# Editing a minibinder against a Bacteroidota four-helix bundle

The surface this binder covers lies mainly along two helices of its target, a four-helix bundle protein from Bacteroidota. Valines and phenylalanines form a hydrophobic patch, with acidic residues on one side, basic and polar residues on the other, and a short loop nearby.

Target sequence: MSTFQHFYDLPVYKTCREFRKNVSSVVNGFLPKTEEYVLKNQLLRSSRSITANIAEGFGRFHHQENIQYCRQARGSLTETMEHVIVAFDEKYISADVLAEFNEQYKSCLKELNLYIKYLKSAKNKDAN

The starting minibinder, 94 residues long: SDDDSPEMQEKLRKIAGRAWRQIIRALSDVDSLSPEAIKRRIRAAYAQALELGEQLGVSARRVREAFRAVLRAVLRDEDNEKARAILRRVLREV

Folding the sequences together gives this model.
């Protein structure tokens, strides 16, 4: 059984990592230098926090601690999507770019919710 | 036709955004498709970018520049070696 041996094998991690990488490519390719200290930093920090929290939670011994980190990851995901919407409102990205991020956001959210549900079930089995 | 006009920037943003979406979707299959198949998808995205540019009155030179900028932006943060090799080859061809 090799599924879930490493945090980077988790489907939720892989999905959120691709989202993070795509945010970075948009920051580097589309946003103007005038946003370097504000919107660019916001996008990079919040998107990196998503995968960092998933990895941190995975390293915790107790499932309840892992769940708490995954909730923080979910908060960072929502924050990142808000910054993407701001980039669209400012005309830095097109509707096609926004639509792609919206689809990826939904996929990340779905995977996080499934992983949290799994962890809650695993926690209950351990208590029994 | 004015390179700095808001209208031209809007057209270039549309072209680049569509290209970006098509390129990242093509690369999402890099571990399940041959390098040649992925390259064909990216070349198709370039052909579609040229077609959209023609429809919007954007020169082929400007479209090429925008498409190359997208390729570089994606390559900058790409860590999959197959994907990186494909992007470098397409950059030499475009």
């Amino acid at each position: 059984m090799s599924t879930f041996q490493h945090f980077y094998d988790l489907p939720v991690y892989k999905t959120c990592r691709e989202f993070r990488k795509n945010v970075s490519s948009v920051v580097n390719g589309f946003l103007p230098k005038t946003e370097e200290y504000v919107l660019k930093n916001q996008l990079l920090r919040s998107s990196r926090s998503i995968t960092a929290n998933i990895a941190e939670g995975f390293g915790r011994f107790h499932h309840q601690e892992n769940i708490q980190y995954c909730r923080q990851a979910r908060g960072s995901l929502t924050e990142t999507m808000e910054h993407v919407i701001v980039a669209f409102d400012e005309k830095y990205i097109s509707a096609d770019v926004l639509a792609e991020f919206n689809e990826q956001y939904k996929s990340c959210l779905k995977e996080l919710n499934l992983y949290i549900k799994y962890l809650k079930s695993a926690k209950n089995k351990d208590a029994n | 036709s004015d390179d700095d006009s808001p209208e031209m920037q809007e057209k270039l943003r549309k072209i680049a955004g569509r290209a970006w979406r098509q390129i990242i979707r093509a690369l999402s299959d890099v571990d399940s498709l041959s390098p040649e198949a992925i390259k064909r998808r990216i070349r198709a995205a370039y052909a579609q970018a040229l077609e959209l540019g023609e429809q919007l009155g954007v020169s082929a030179r400007r479209v090429r520049e925008a498409f190359r900028a997208v390729l570089r932006a994606v390559l900058r943060d790409e860590d999959n070696e197959k994907a990186r090799a494909i992007l470098r080859r397409v950059l030499r061809e475009v």

Every structure and outcome here is a computed prediction, with no laboratory measurement behind it. Each variant is built from the best design so far, the incumbent, and compared with it. All edits are to the binder.

## R13E and D79P

Binder R13 hydrogen-bonds to the backbone of target K91 and lies against K91 and Y92, while binder D79 forms salt bridges with target R17 and K21. What do R13E and D79P do together?

The variant ranks far lower and has no reliable docked position. Either edit could remove an anchor, and their effects cannot be separated here.

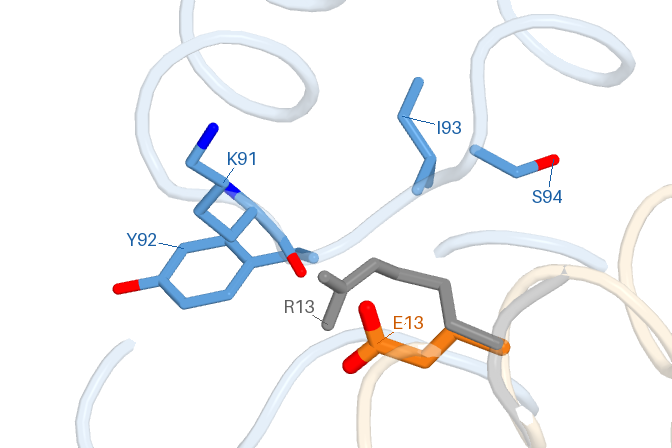
R13E overlaid on the incumbent's pose near target K91 and Y92, with the old side chain gray, the new one orange and target residues blue. Here and below, any dashes link polar atoms that lie close in one sampled model; some don't hold up in repeat predictions, and the text doesn't count them.

## R21N and I24S

On the binder's first helix, R21 pairs with target D96 and E100, and I24 rests against E100. How do the smaller, polar residues of R21N and I24S fare?

They are far inferior by the score, and the binder's placement becomes uncertain. Losing charge pairing and packing at once is a plausible cause.

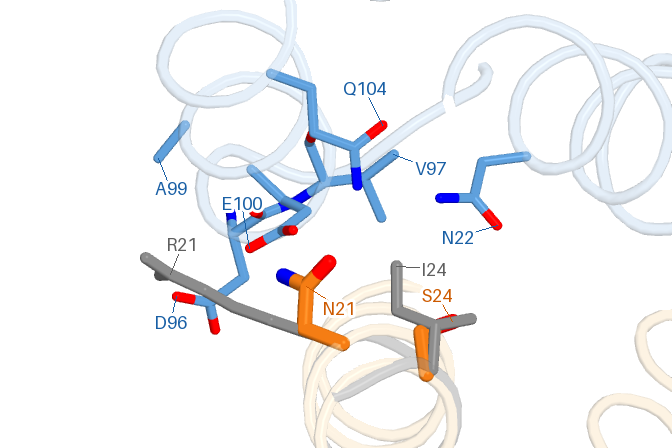
R21N and I24S overlaid on the incumbent's pose, near target N22, D96 and E100.

## R13K and D77K

Binder R13 holds the target loop, while D77, on the third helix, hydrogen-bonds to target S24 and N28. What happens with lysine at both positions?

The pair is computed to be highly unfavorable, with no dependable binding geometry. Lysine may miss arginine's backbone bond, and D77K may put positive charge too close to target K21.

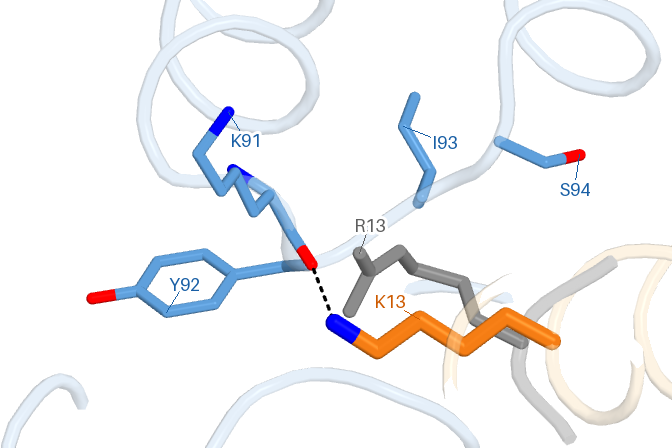
R13K beside target K91, Y92, I93 and S94.

## R25Y

Binder R25 forms a salt bridge with target E100. What comes of trading its charge for an aromatic ring?

R25Y ranks far lower, and the binder cannot be placed with confidence. As a lone edit, it suggests that positive charge matters opposite this acidic patch.

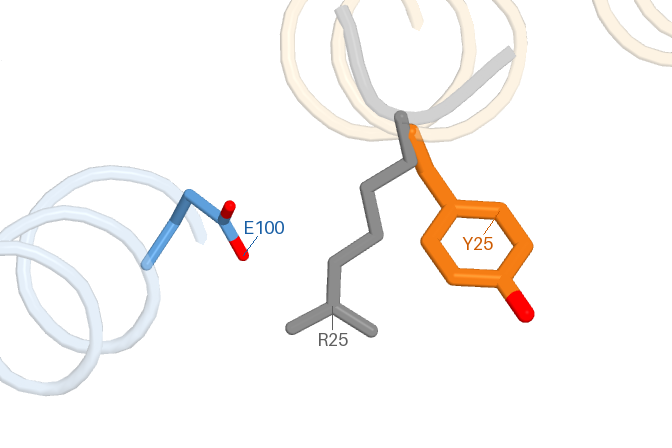
R25Y beside target E100.

## I24L

Binder I24 leans on target E100. Does it matter if I24L moves the side chain's branch point?

It does: the variant is inferior by the score. Leucine contacts target N22 instead, and binder D77 trades its bond to target N28 for one to the S25 backbone. Binder R18 and R21 gain contacts with target D96, so the contacts alone do not clearly explain the drop.

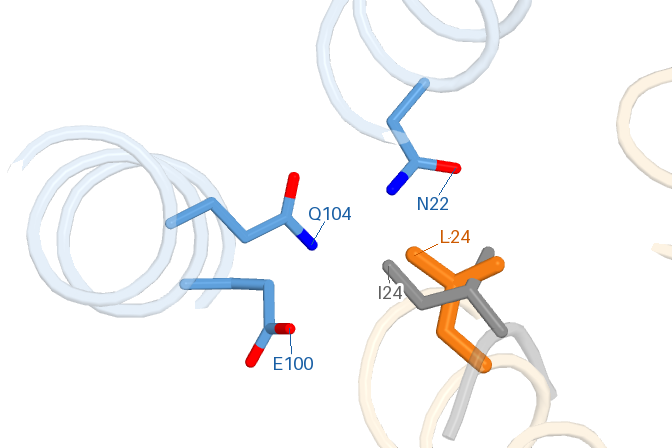
I24L among target N22, E100 and Q104.

## D77L

Binder D77 hydrogen-bonds to target S24 and N28. How does leucine, similar in shape but nonpolar, compare?

D77L ranks far lower, leaving the docking unresolved. Leucine's side chain cannot form hydrogen bonds, which probably makes it a poor partner for this polar spot.

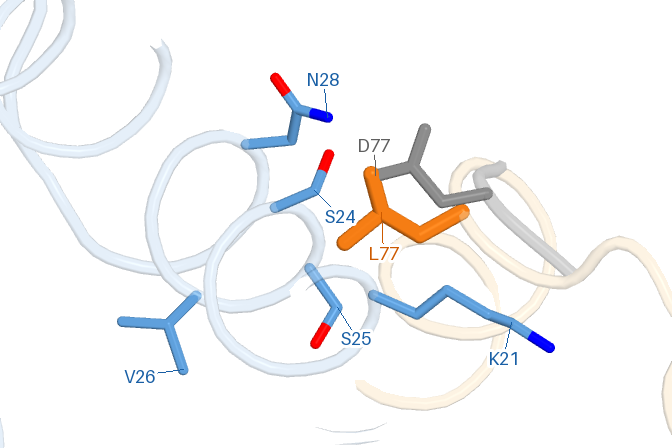
D77L overlaid on the incumbent's pose, near target K21, S24 and N28.

## R25D and A73Q

Binder R25 pairs with target E100, and binder A73 only grazes target S25 and G29. What follows when R25D reverses a charge and A73Q adds bulk?

The combination is computed to be unfavorable, and no trustworthy pose emerges. Repulsion between the aspartate and target E100 would fit the R25Y result, though the glutamine may contribute.

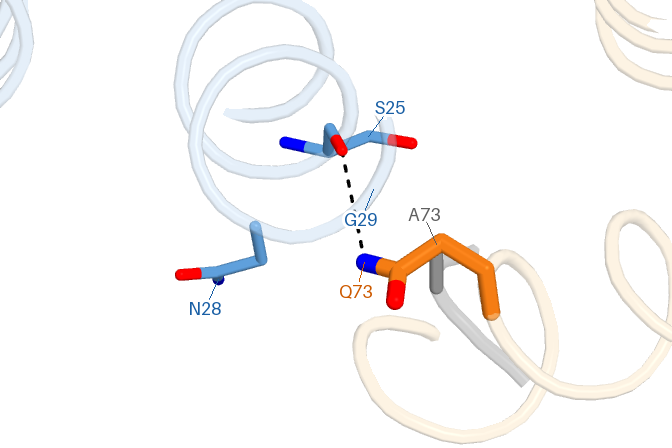
A73Q beside target S25, N28 and G29.

## R40E and A69K

Neither R40, on the binder's second helix, nor A69, on its third, keeps steady contact with the target. What effect do R40E and A69K have?

The variant ranks far higher and becomes the incumbent, so both edits carry forward. Binder E40 makes no lasting contact, and K69 just brushes target G29. Elsewhere, binder R18 gains a salt bridge to target D96, while R21 settles against D96 and pairs with E103. The benefit may be indirect, and neither edit can be credited alone.

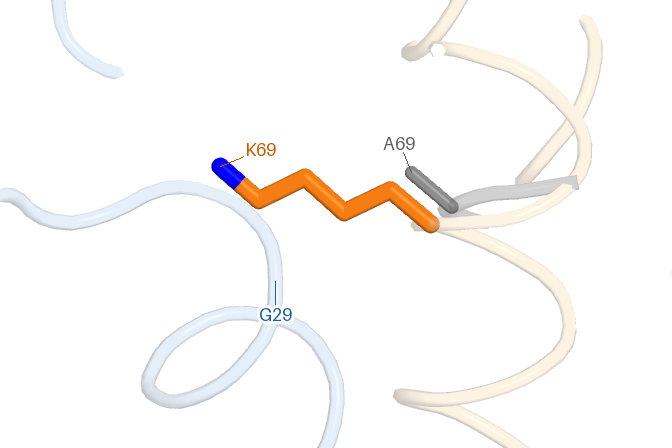
A69K beside target G29.

## W20R

Binder W20 nestles among target N22, V26, F30, V97, E100 and F101, and hydrogen-bonds to S25. What does arginine do in its place?

W20R is far inferior by the score, with no convincing docked arrangement. It likely sacrifices broad ring packing while pushing a charge into the hydrophobic patch.

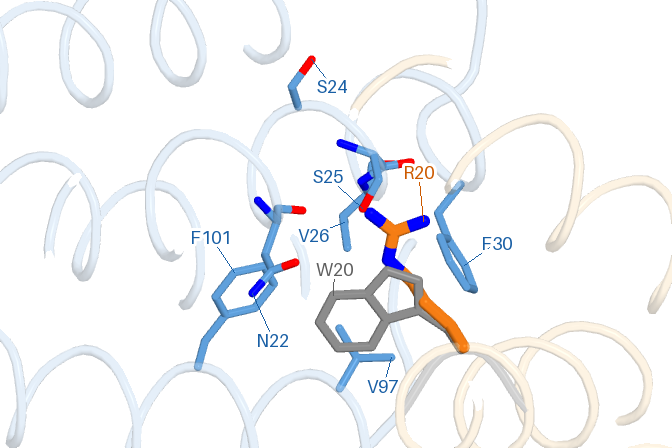
W20R overlaid on the incumbent's pose, near target V26, F30, V97 and F101.

## R13E

In the incumbent, binder R13 lies along target K91, Y92 and I93 and bonds to the K91 backbone. How does R13E fare without D79P?

It ranks far lower, and its pose is uncertain. Glutamate is shorter and cannot donate a hydrogen bond to a backbone carbonyl, so it probably releases the loop.

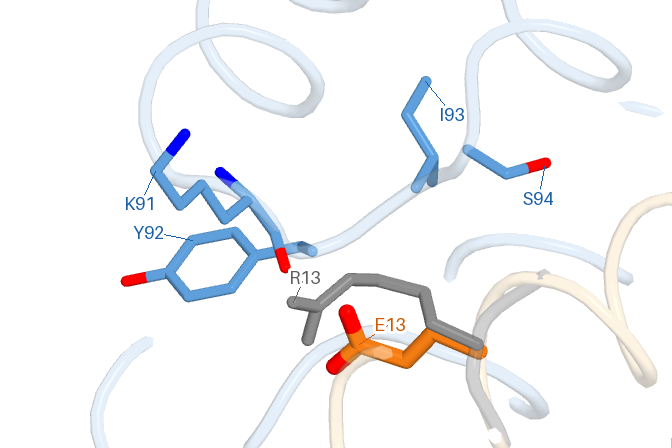
R13E overlaid on the incumbent's pose, near target K91, Y92 and I93.

## W20L

Binder W20 covers the hydrophobic patch and bonds to target S25. Is leucine, also hydrophobic, a match for it?

W20L is computed to be highly unfavorable, and the binder has no well-defined placement. Hydrophobic character alone appears insufficient without tryptophan's size and hydrogen bond.

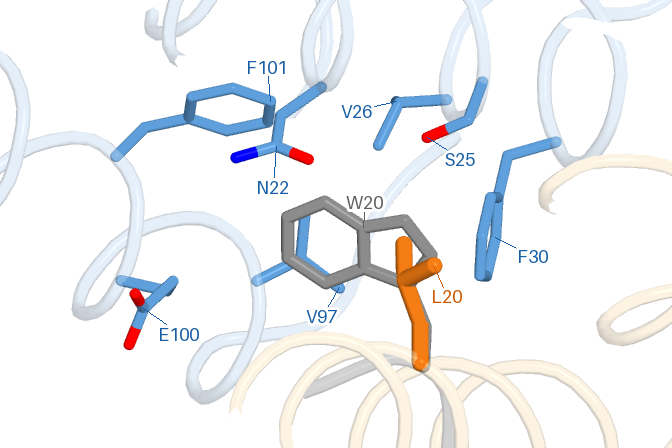
W20L overlaid on the incumbent's pose, near target S25, V26, F30 and F101.

## R76A and N80D

Binder R76 rests on target N28 and hydrogen-bonds to it, while N80, in a binder loop, has no stable target contact. Where do R76A and N80D leave the design?

It ranks lower. Alanine scarcely reaches target N28, and binder D80 remains unengaged. The lost arginine contact is the likelier cause, though it is not tested separately.

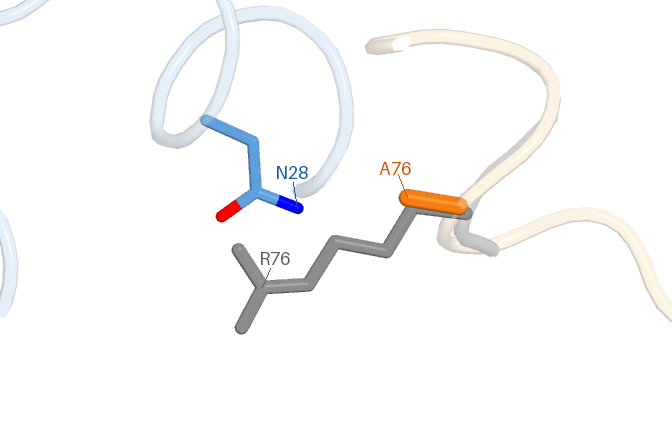
R76A beside target N28.

## G17R and A73E

Binder G17 lightly touches target F30, S94, D96 and V97, and binder A73 skims target S25, N28 and G29. What if both become large and charged?

By the score, the result is far inferior, and it yields no reliable pose. Crowding is plausible at either position, since both lie close to the target.

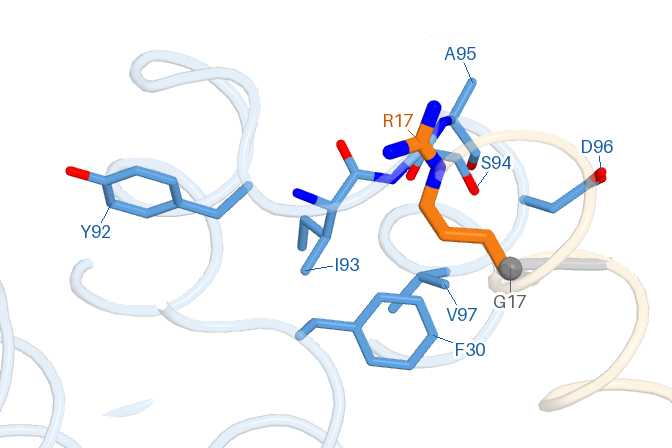
G17R overlaid on the incumbent's pose, near target F30, S94, D96 and V97.

## W20F and A85E

Binder W20 spans both target helices, whereas A85, on the binder's fourth helix, makes no consistent contact. How does a different aromatic ring, W20F, do alongside A85E?

This variant ranks far lower. Phenylalanine keeps target V26, F30 and F101 but loses N22, V97, E100 and the S25 bond, and binder D77 loses its bond to target N28. A85E may play a part, but all the substitutions at position 20 point toward a need for tryptophan.

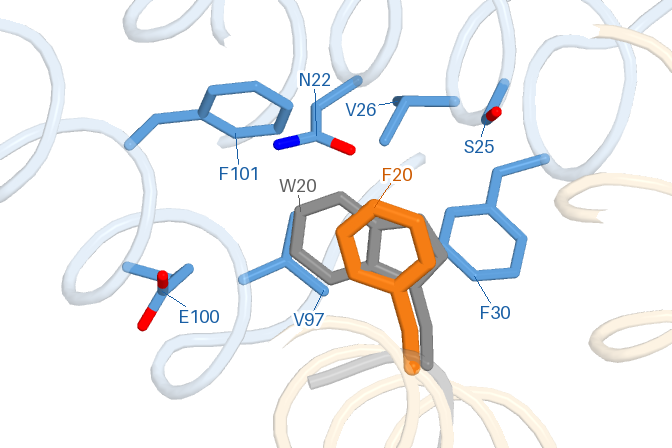
W20F among target S25, V26, F30, V97 and F101.

## G17H

Binder G17 makes only glancing contact with target F30, S94, D96 and V97. What does a histidine ring change?

G17H is computed to be highly unfavorable. Histidine presses against target F30, I93, S94 and V97 and hydrogen-bonds to S94, but binder R13 loses its hold on target K91 and Y92. The added bulk seems to displace an anchor worth more than the new contacts.

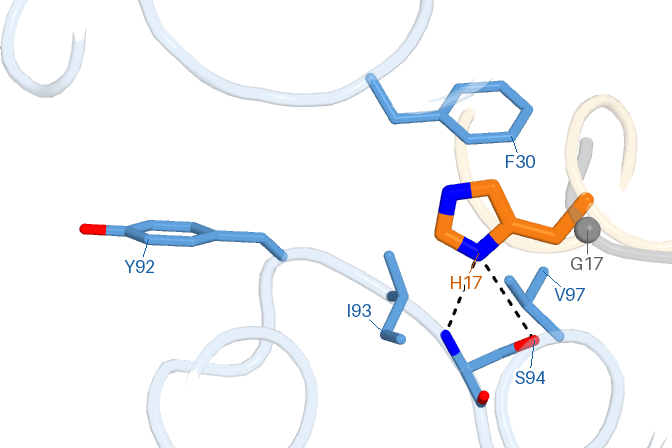
G17H among target F30, I93, S94 and V97.

## S28K

Binder S28, about a helical turn beyond R25, has no persistent target contact. What does lysine do here?

S28K is superior by the score and is kept in the new incumbent. The lysine only grazes target E100, so general attraction to the acidic patch is a likelier explanation than any specific bond.

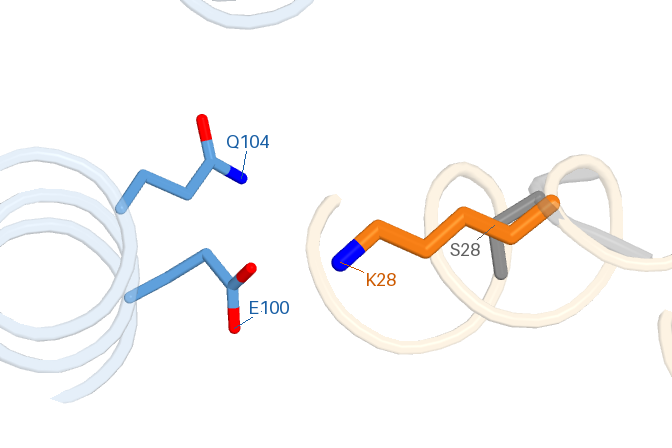
S28K beside target E100 and Q104.

## K14L and R21W

Binder K14 brushes target S94, while binder R21 forms salt bridges with target D96, E100 and E103. How do the hydrophobic replacements K14L and R21W compare?

They rank far lower. Leucine still brushes S94, but tryptophan keeps only packing against E100. Binder R13 also loses contact with target S94, and binder R25 its bridge to E103. The lost charge pairs probably dominate, although K14L is not tested alone.

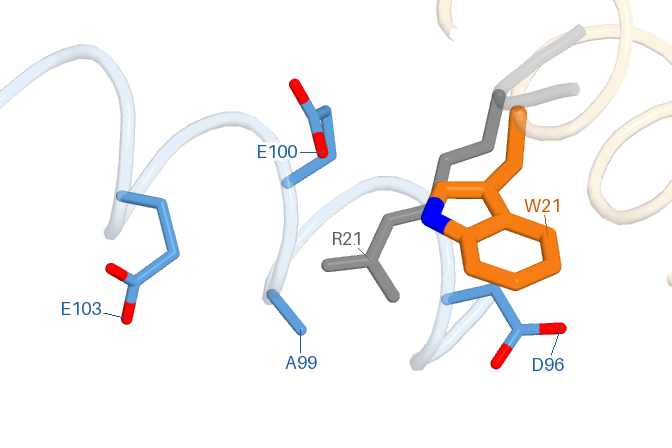
R21W among target D96, A99, E100 and E103.

## The resulting design

The best design overall carries R40E, A69K and S28K. It ranks far higher than the start, and its interface is predicted with confidence.

Its sequence: SDDDSPEMQEKLRKIAGRAWRQIIRALKDVDSLSPEAIKERIRAAYAQALELGEQLGVSARRVREAFRKVLRAVLRDEDNEKARAILRRVLREV

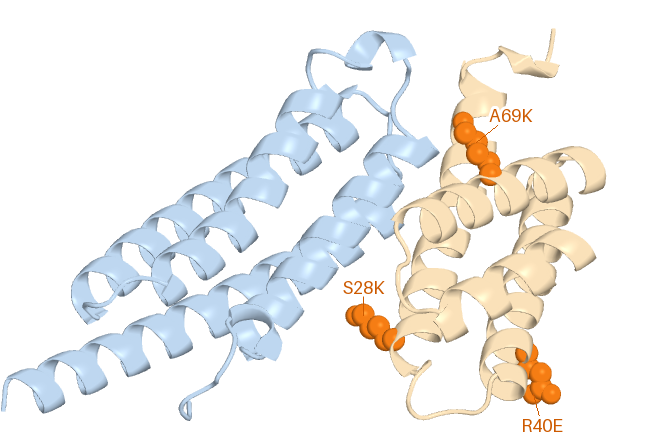
The whole final complex, with the target pale blue, the binder pale orange and the side chains of R40E, A69K and S28K as orange spheres.

## What this target wants from a binder

The predictions favor tryptophan at binder position 20, covering target V26, F30, V97 and F101 and bonding to S25. Nearby, they prefer glycine at 17 and isoleucine at 24. They also favor positive charge opposite target D96, E100 and E103, supplied by binder R18, R21 and R25, with K28 alongside.

At the edges, the favored design uses arginine at 13 for the target loop, arginine at 76 for target N28, and aspartate at 77 for target S24 and S25. Binder E78 and D79 meet the basic patch of target R17 and K21. Binder E40 and K69 are favored as a pair despite little direct contact.

The predictions argue against replacing the tryptophan, adding bulk at 17, removing positive charge at 21 or 25, and giving up the hydrogen bonds at 13 and 77.